# Shaping a nanobody against a ribosome hibernation promoting factor

The target is a ribosome hibernation promoting factor from Kiritimatiellota, or possibly one domain of it.

Target sequence: MQVHITGRHVEISDGIREHIYGKVERTLIDFPRVEDVRIILELQKLVHTAEVLVQGKKIHVEGKASSENMYTSIDDALTKAESQLRKQHQKVQDIHHHPAS

Starting nanobody: QVQLQESGGGLVQAGGSLRLSCAASGQTFSISGMGWFRQAPGKEREFVALIYRSINATYYADSVQGRFTISRDNAETTVYLQMNSLKPEDTAVYYCAAADPSGPPGRDNMDYWGQGTQVTVSS

Here is the predicted structure of the unmutated complex.
């Protein structure tokens, strides 16, 4: 999978980049259909926002979080995206497995 | 449990090249990233290169950028370090390392270590 990190009014330090790569690897290792992860980091008036877009084969989910700490916002955004991936997986399973009453 | 076995070390003249290999065995599906570190005599172990399992990305120490290339095989159980334009200051014991998925892989977060292979670059 490819990972793209964009900063809006914030520089992407080596520390932030390594944190993102490690967390993405750990979070998405169980989802081999993921092909692209886009992460947008923004700092506006001390609000640190992270937005995560996860795309792949039949995959299109997002996670967004804001806090006073960019590392916390990244972690929370990835957790939300993971949750959406698991919900989307369960929804596809329910559609294909519809018991007749 | 993961076992790491390095090979490819040796003696080479300055300006030469070597290719190190690291074979992982055991529960290799649990590896989230692999890397190379080195330790010269009288110095602390330092980071050299990192490759992720799922992310198509590599990362290098500044001292080796443009001269060394980390890569992996298709099965992602063997990692290579191609070392070009070698200098006497590259002389060190080179260690392979791997991280499991319980933590993010990084220069400060490696769970498994090989025994090391000696690389000696003569002037």
């Amino acid at each position: 999978m490819q990972v793209h990190i964009t900063g809006r009014h914030v520089e992407i330090s080596d520390g932030i980049r390594e944190h993102i790569y490690g967390k993405v690897e750990r979070t998405l290792i169980d989802f081999p259909r993921v092909e692209d992860v886009r992460i947008i980091l923004e700092l506006q008036k001390l609000v640190h926002t992270a937005e995560v877009l996860v795309q792949g084969k039949k995959i299109h989910v997002e996670g967004k979080a804001s806090s006073e700490n960019m590392y916390t916002s990244i972690d929370d955004a990835l957790t939300k995206a993971e949750s959406q991936l698991r919900k989307q997986h369960q929804k596809v399973q329910d559609i294909h497995h519809h018991p007749a009453s | 449990q993961v076992q790491l076995q390095e090979s490819g070390g040796g003696l080479v003249q300055a300006g030469g090249s070597l290719r190190l290999s690291c074979a992982a065995s055991g529960q290799t599906f649990s590896i989230s990233g692999m890397g190379w570190f080195r330790q010269a005599p009288g110095k602390e172990r330092e980071f050299v290169a990192l490759i992720y399992r799922s992310i198509n990305a590599t990362y290098y120490a500044d001292s080796v950028q443009g001269r060394f290339t980390i890569s992996r095989d298709n099965a992602e159980t063997t990692v290579y370090l191609q070392m070009n334009s070698l200098k006497p200051e590259d002389t060190a014991v080179y260690y392979c390392a791997a991280a499991d998925p319980s933590g993010p892989p990084g220069r400060d977060n490696m769970d498994y270590w090989g025994q090391g292979t000696q690389v000696t670059v003569s002037s």

The site spans a helical stretch of the target from Asp14 to Arg26, nearby Ile29, and the chain's beginning, Met1 to Val3. Numbering is sequential along each chain, not by an antibody scheme. All structures and binding outcomes here are computed predictions, not measurements.

## 1. P101V

Q: The backbone of the binder's CDR3 Pro101 hydrogen-bonds to target Arg26. What does valine do here?

A: The variant ranks far lower, with no reliable pose. Proline's rigidity may help hold the loop in this particular design.

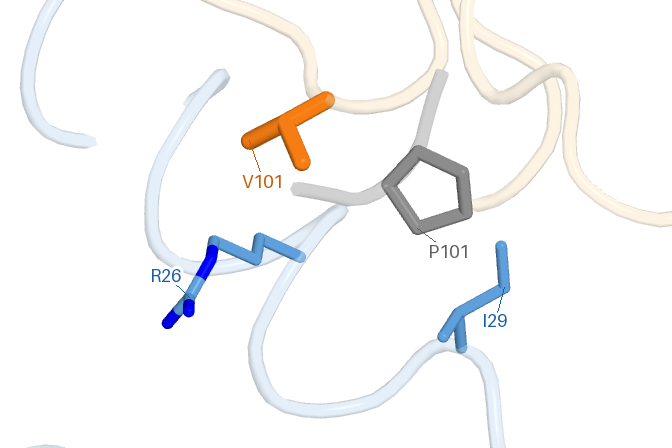
P101V overlaid on the earlier pose near Arg26 and Ile29, with the old side chain gray, the new one orange and target residues blue. Here and below, any dashes link polar atoms that lie close in one sampled model; some don't hold up in repeat predictions, and the text doesn't count them.

## 2. P105D

Q: Binder Pro105 lies against target Gly22 and Glu25. How does aspartate fare?

A: It is computed to be unfavorable, and the binder's placement becomes uncertain. A negative charge beside Glu25 is a plausible cause.

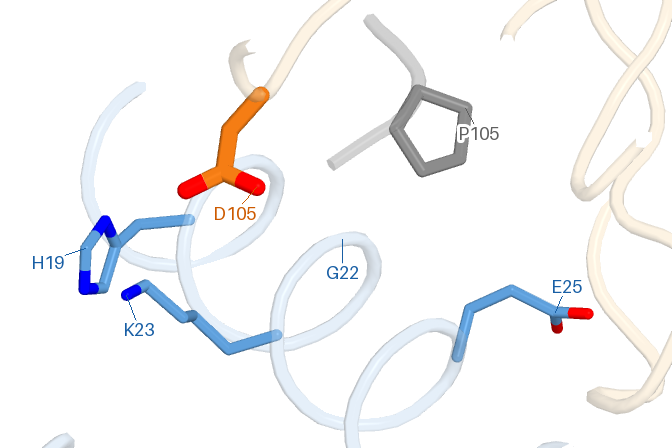
P105D overlaid on the earlier pose near Gly22 and Glu25.

## 3. I55L

Q: In CDR2, Ile55 contacts target Met1, Val3, Tyr21, Val24 and Glu25, and its backbone hydrogen-bonds to Glu25. What happens with leucine?

A: The design ranks much lower and lacks a dependable pose. Leucine is equally hydrophobic but branches farther from the backbone, so shape probably matters.

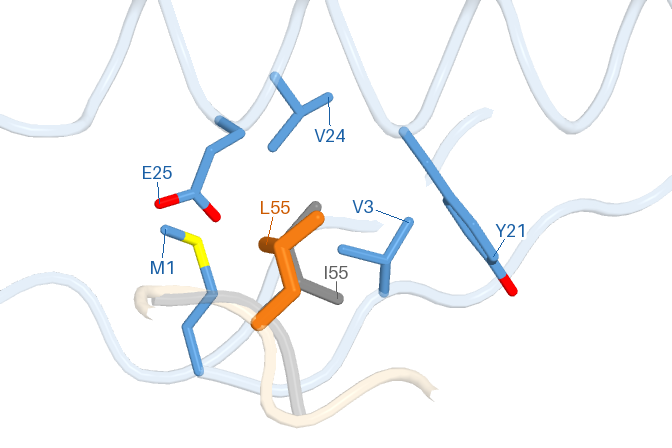
I55L overlaid on the earlier pose among Met1, Val3, Tyr21, Val24 and Glu25.

## 4. S54T and P105V

Q: Binder Ser54 hydrogen-bonds to target Met1 and Glu25, while Pro105 touches Gly22 and Glu25. What do threonine and valine change?

A: The ranking barely moves, so neither is kept. Thr54 loses the Met1 bond but packs against Glu25 and Ile29, and the binder's Arg53 backbone bonds to Glu25. Val105 retains only Gly22, which binder Pro104 no longer touches. Gains and losses may cancel.

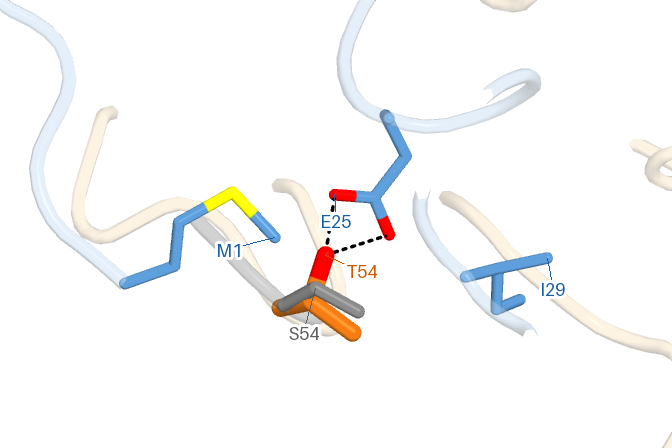
S54T beside Met1, Glu25 and Ile29.

## 5. Y52R and S54T

Q: Binder Tyr52 rests on target Tyr21 and Glu25, and Ser54 bonds to Met1 and Glu25. How do arginine and threonine do together?

A: The pair is computed to be strongly unfavorable, with no trustworthy pose. Thr54 was tolerated in the previous variant, so suspicion falls on losing the aromatic ring.

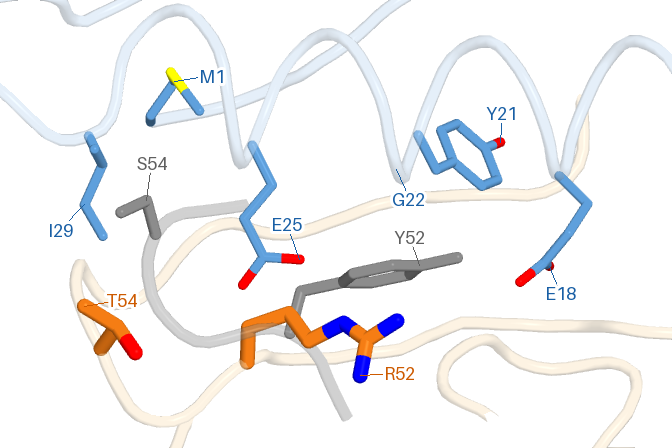
Y52R and S54T near Met1, Tyr21 and Glu25.

## 6. I55P and S102F

Q: Binder Ile55 sits in the patch around target Val3 and Val24, while Ser102 grazes Arg26. What follows from proline and phenylalanine?

A: This variant ranks far lower and cannot be placed reliably. Proline lacks a backbone NH and could disrupt the bond to Glu25, though phenylalanine may also contribute.

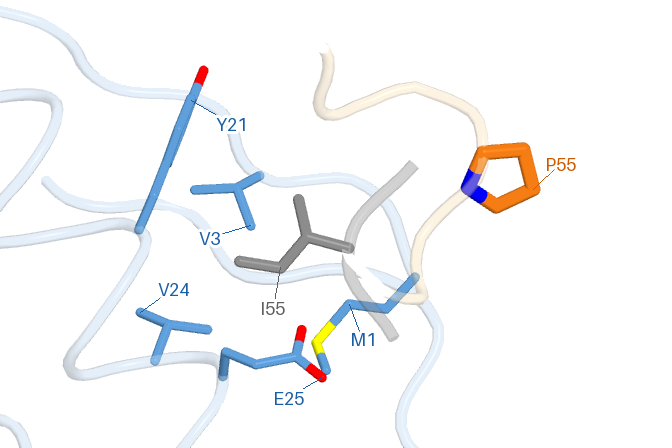
I55P overlaid on the earlier pose near Val3, Tyr21, Val24 and Glu25.

## 7. G103Y

Q: Binder Gly103 only brushes target Arg26. What does tyrosine do?

A: The design ranks about level, and the replacement is dropped. Tyr103 also hardly meets Arg26, although neighboring Pro104 now does. The position seems peripheral.

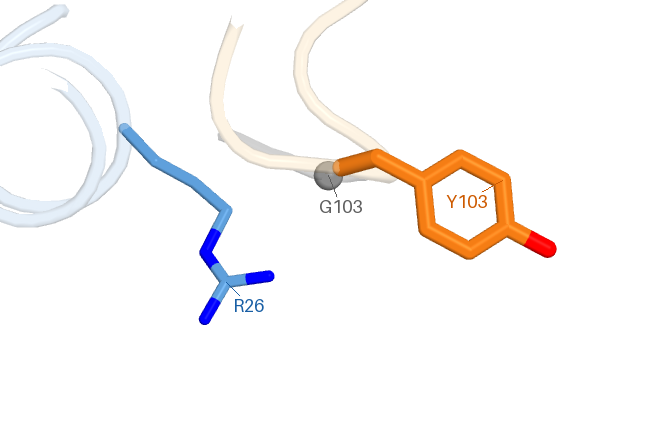
G103Y near Arg26.

## 8. A57K

Q: Binder Ala57 sits against target Tyr21. How does lysine compare?

A: Lysine ranks lower, leaving the pose in doubt. A long, charged side chain may fit poorly where a methyl group meets the ring.

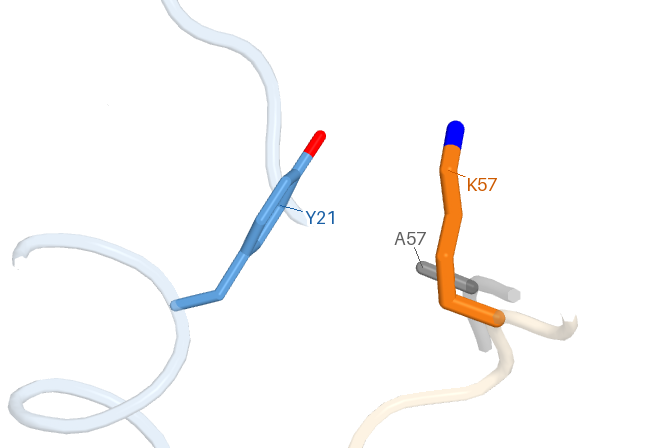
A57K beside Tyr21.

## 9. S32R and P104Y

Q: CDR1 Ser32 skims target Glu25 and Ile29, and CDR3 Pro104 contacts Gly22. What comes of arginine and tyrosine?

A: The computed effect is roughly neutral, and neither is carried forward. Arg32 reaches Ile29 and Tyr104 adds Lys23 and Arg26, while binder Asn56 loses target Gln2. Broader contact does not guarantee a higher rank.

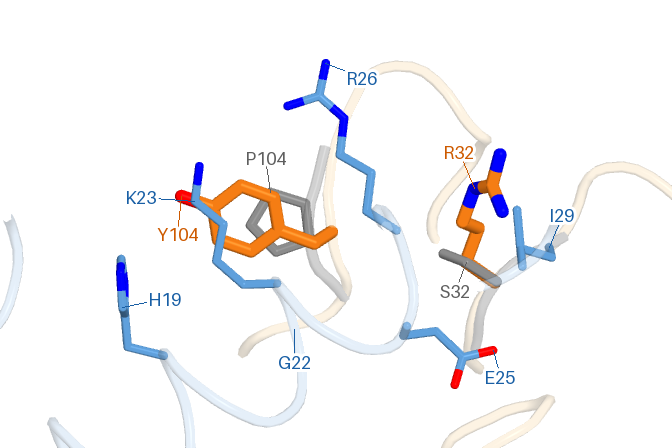
P104Y and S32R near Gly22, Lys23, Arg26 and Ile29.

## 10. Y59S

Q: CDR2 Tyr59 leans on target Glu18. What happens with serine?

A: The variant ranks far higher and becomes the running best. Ser59 still meets Glu18, binder Pro104 gains Lys23, and Asn56 loses Gln2. These shifts hardly explain the gain, but removing bulk may let the binder settle better against the helix.

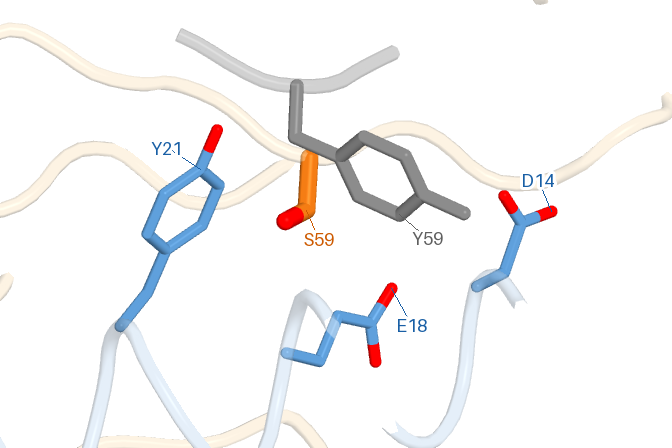
Y59S near Asp14, Glu18 and Tyr21.

## 11. S54K and P101V

Q: Binder Ser54 bonds to target Met1 and Glu25, and Pro101 to Arg26. With Ser59 in place, how do lysine and valine fare?

A: Together they are computed to be favorable, and both join the running best. Lys54 keeps the backbone bonds and trades serine's side-chain bond for packing on Glu25 and Ile29. Val101 also reaches Ile29, and the binder's Ser102 backbone bonds to Arg26. Covering Ile29 may help, but neither replacement can be credited alone. Given the first variant, valine's effect evidently depends on context.

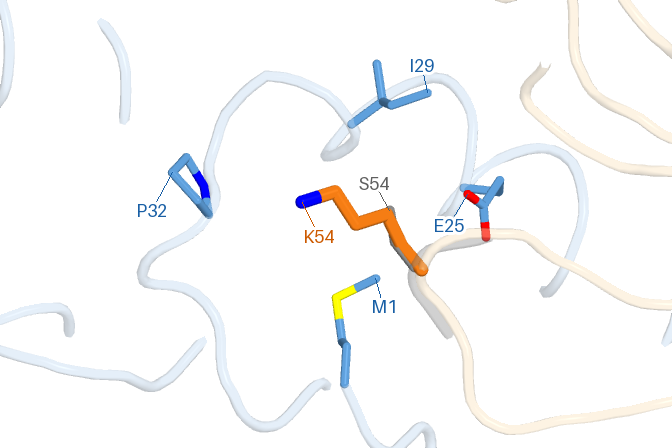
S54K near Met1, Glu25 and Ile29.

## 12. S59Y and P104Y

Q: Binder Ser59 touches target Glu18, and Pro104 now touches Gly22 and Arg26. What does tyrosine at both positions do?

A: The design ranks far below the running best. Tyr59 keeps Glu18 and Tyr104 adds Lys23, but Ser102 loses its Arg26 bond. Earlier variants make the returning Tyr59 the likelier cause.

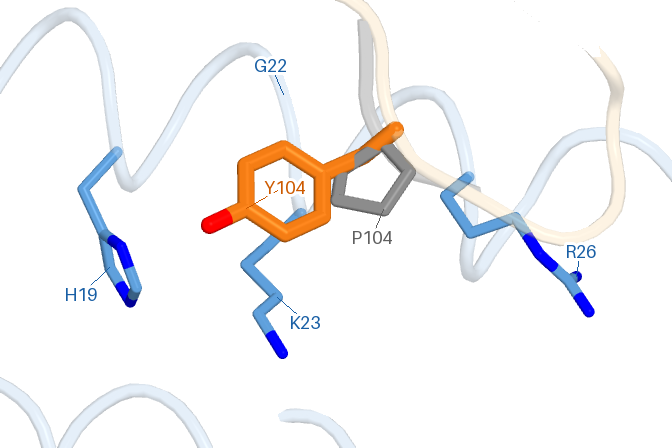
P104Y near Gly22, Lys23 and Arg26.

## 13. Y52I and V101T

Q: Binder Tyr52 covers target Tyr21 and Glu25, while Val101 bonds to Arg26 and touches Ile29. What about isoleucine and threonine?

A: The replacements are computed to be very unfavorable, and no convincing pose emerges. Either the missing ring or a polar group beside Ile29 could be responsible.

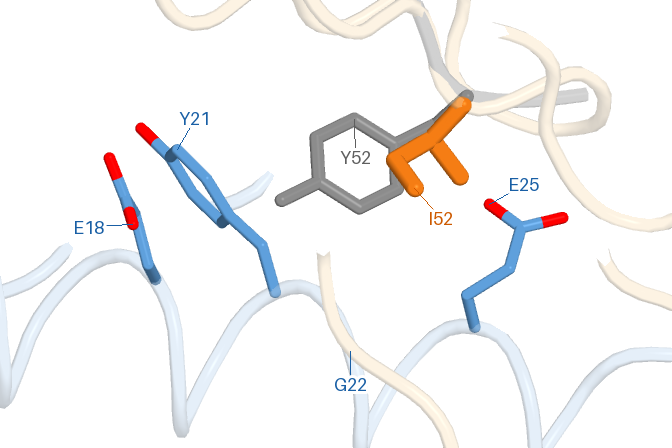
Y52I overlaid on the earlier pose near Tyr21 and Glu25.

## 14. S32Y and Y52N

Q: Binder Ser32 lightly touches target Glu25 and Ile29, and Tyr52 lies on Tyr21 and Glu25. How do tyrosine at 32 and asparagine at 52 perform?

A: They rank much lower, without a settled pose. Asparagine probably cannot supply the ring's broad surface, though Tyr32 is untested alone.

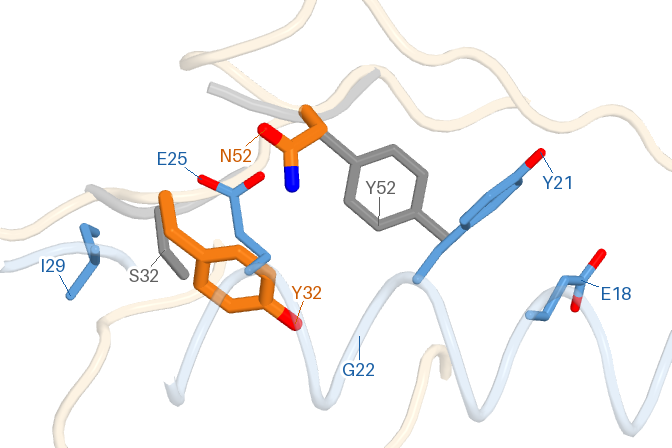
Y52N and S32Y overlaid on the earlier pose near Tyr21, Glu25 and Ile29.

## 15. Y52L and I55P

Q: Binder Tyr52 and Ile55 both contact target Tyr21 and Glu25, with Ile55 also reaching Val3 and Val24. What do leucine and proline bring?

A: The variant ranks far lower, and its docking is unreliable. Two central contacts change at once, so either could account for the drop.

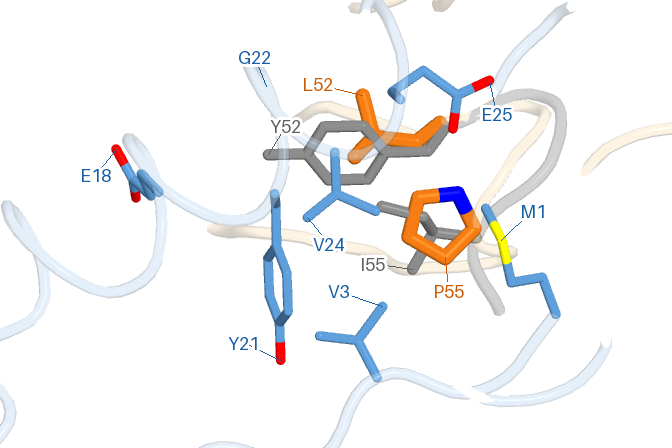
I55P and Y52L overlaid on the earlier pose near Val3, Tyr21, Val24 and Glu25.

## 16. I55V and P104V

Q: Binder Ile55 contacts target Val3, Tyr21, Val24 and Glu25, and Pro104 meets Gly22 and Arg26. What does valine at both positions do?

A: This ranks higher and becomes the running best. Val55 keeps those contacts and the Glu25 backbone bond, and adds Met1. Val104 adds Lys23, while binder Asn56 packs against and hydrogen-bonds to Gln2. Valine branches near the backbone like isoleucine, which may preserve the fit at 55, but the two replacements' effects cannot be separated.

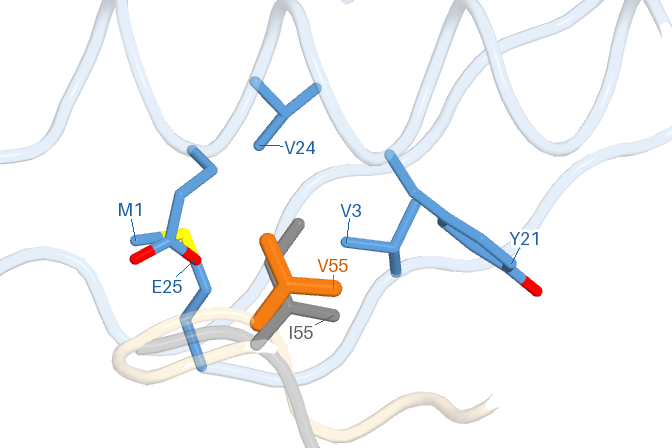
I55V among Met1, Val3, Tyr21, Val24 and Glu25.

## 17. N56T and S59Y

Q: Binder Asn56 bonds to target Met1 and Gln2, and Ser59 touches Glu18. How do threonine and tyrosine compare?

A: The pair is computed to be unfavorable and is not kept. Thr56 bonds to Met1 but loses Gln2. Tyr59 gains Tyr21 and a bond to Glu18's backbone, and binder Asp62 no longer sits near the like-charged target Asp14. Losing Gln2 or restoring bulk at 59 may outweigh those gains.

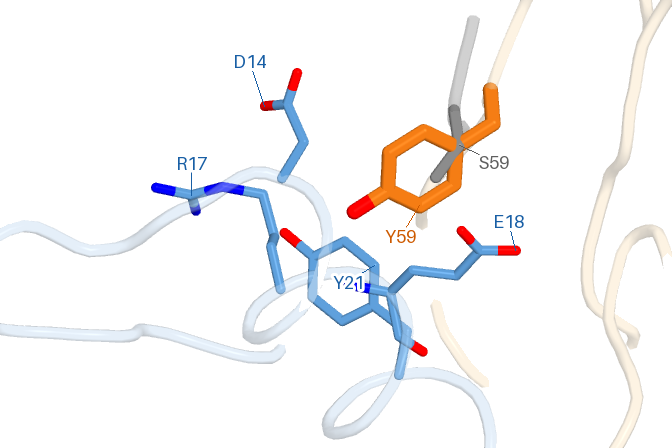
S59Y near Asp14, Glu18 and Tyr21.

## What the predictions favor

The best design carries S54K, I55V, Y59S, P101V and P104V. It ranks far above the start, with a confidently predicted interface.

Final nanobody: QVQLQESGGGLVQAGGSLRLSCAASGQTFSISGMGWFRQAPGKEREFVALIYRKVNATSYADSVQGRFTISRDNAETTVYLQMNSLKPEDTAVYYCAAADVSGVPGRDNMDYWGQGTQVTVSS

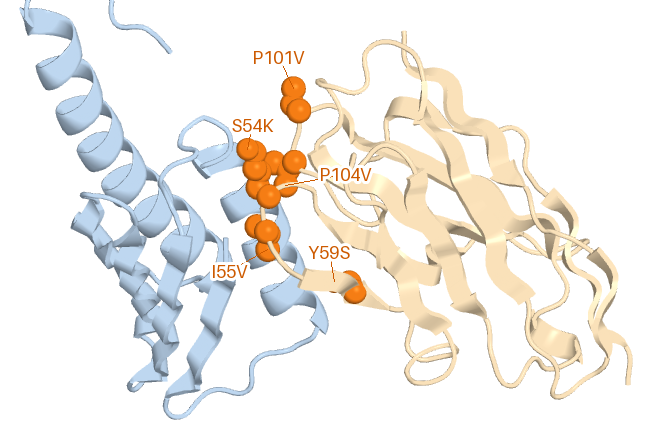
The final complex, with the target pale blue, the binder pale orange and side chains that differ from the start as orange spheres.

In CDR2, the predictions favor aromatic Tyr52 against target Tyr21 and Glu25, and a beta-branched hydrophobic residue at 55 among Met1, Val3, Tyr21 and Val24. Lys54 and Asn56 pair with Met1's backbone, with Asn56 also engaging Gln2. Small side chains suit 57 and 59, and serine at 59 gives the clearest single gain.

In CDR3, compact nonpolar residues at 101, 104 and 105 cover the target's Gly22, Lys23, Glu25, Arg26 and Ile29. Binder Arg107 forms a salt bridge with Glu18, though it is never varied.

The predictions argue against replacing Tyr52 or using proline at 55, although both are tested only in paired replacements. They also disfavor leucine at 55, lysine at 57, tyrosine at 59, aspartate at 105, and valine at 101 as a lone change to the starting design.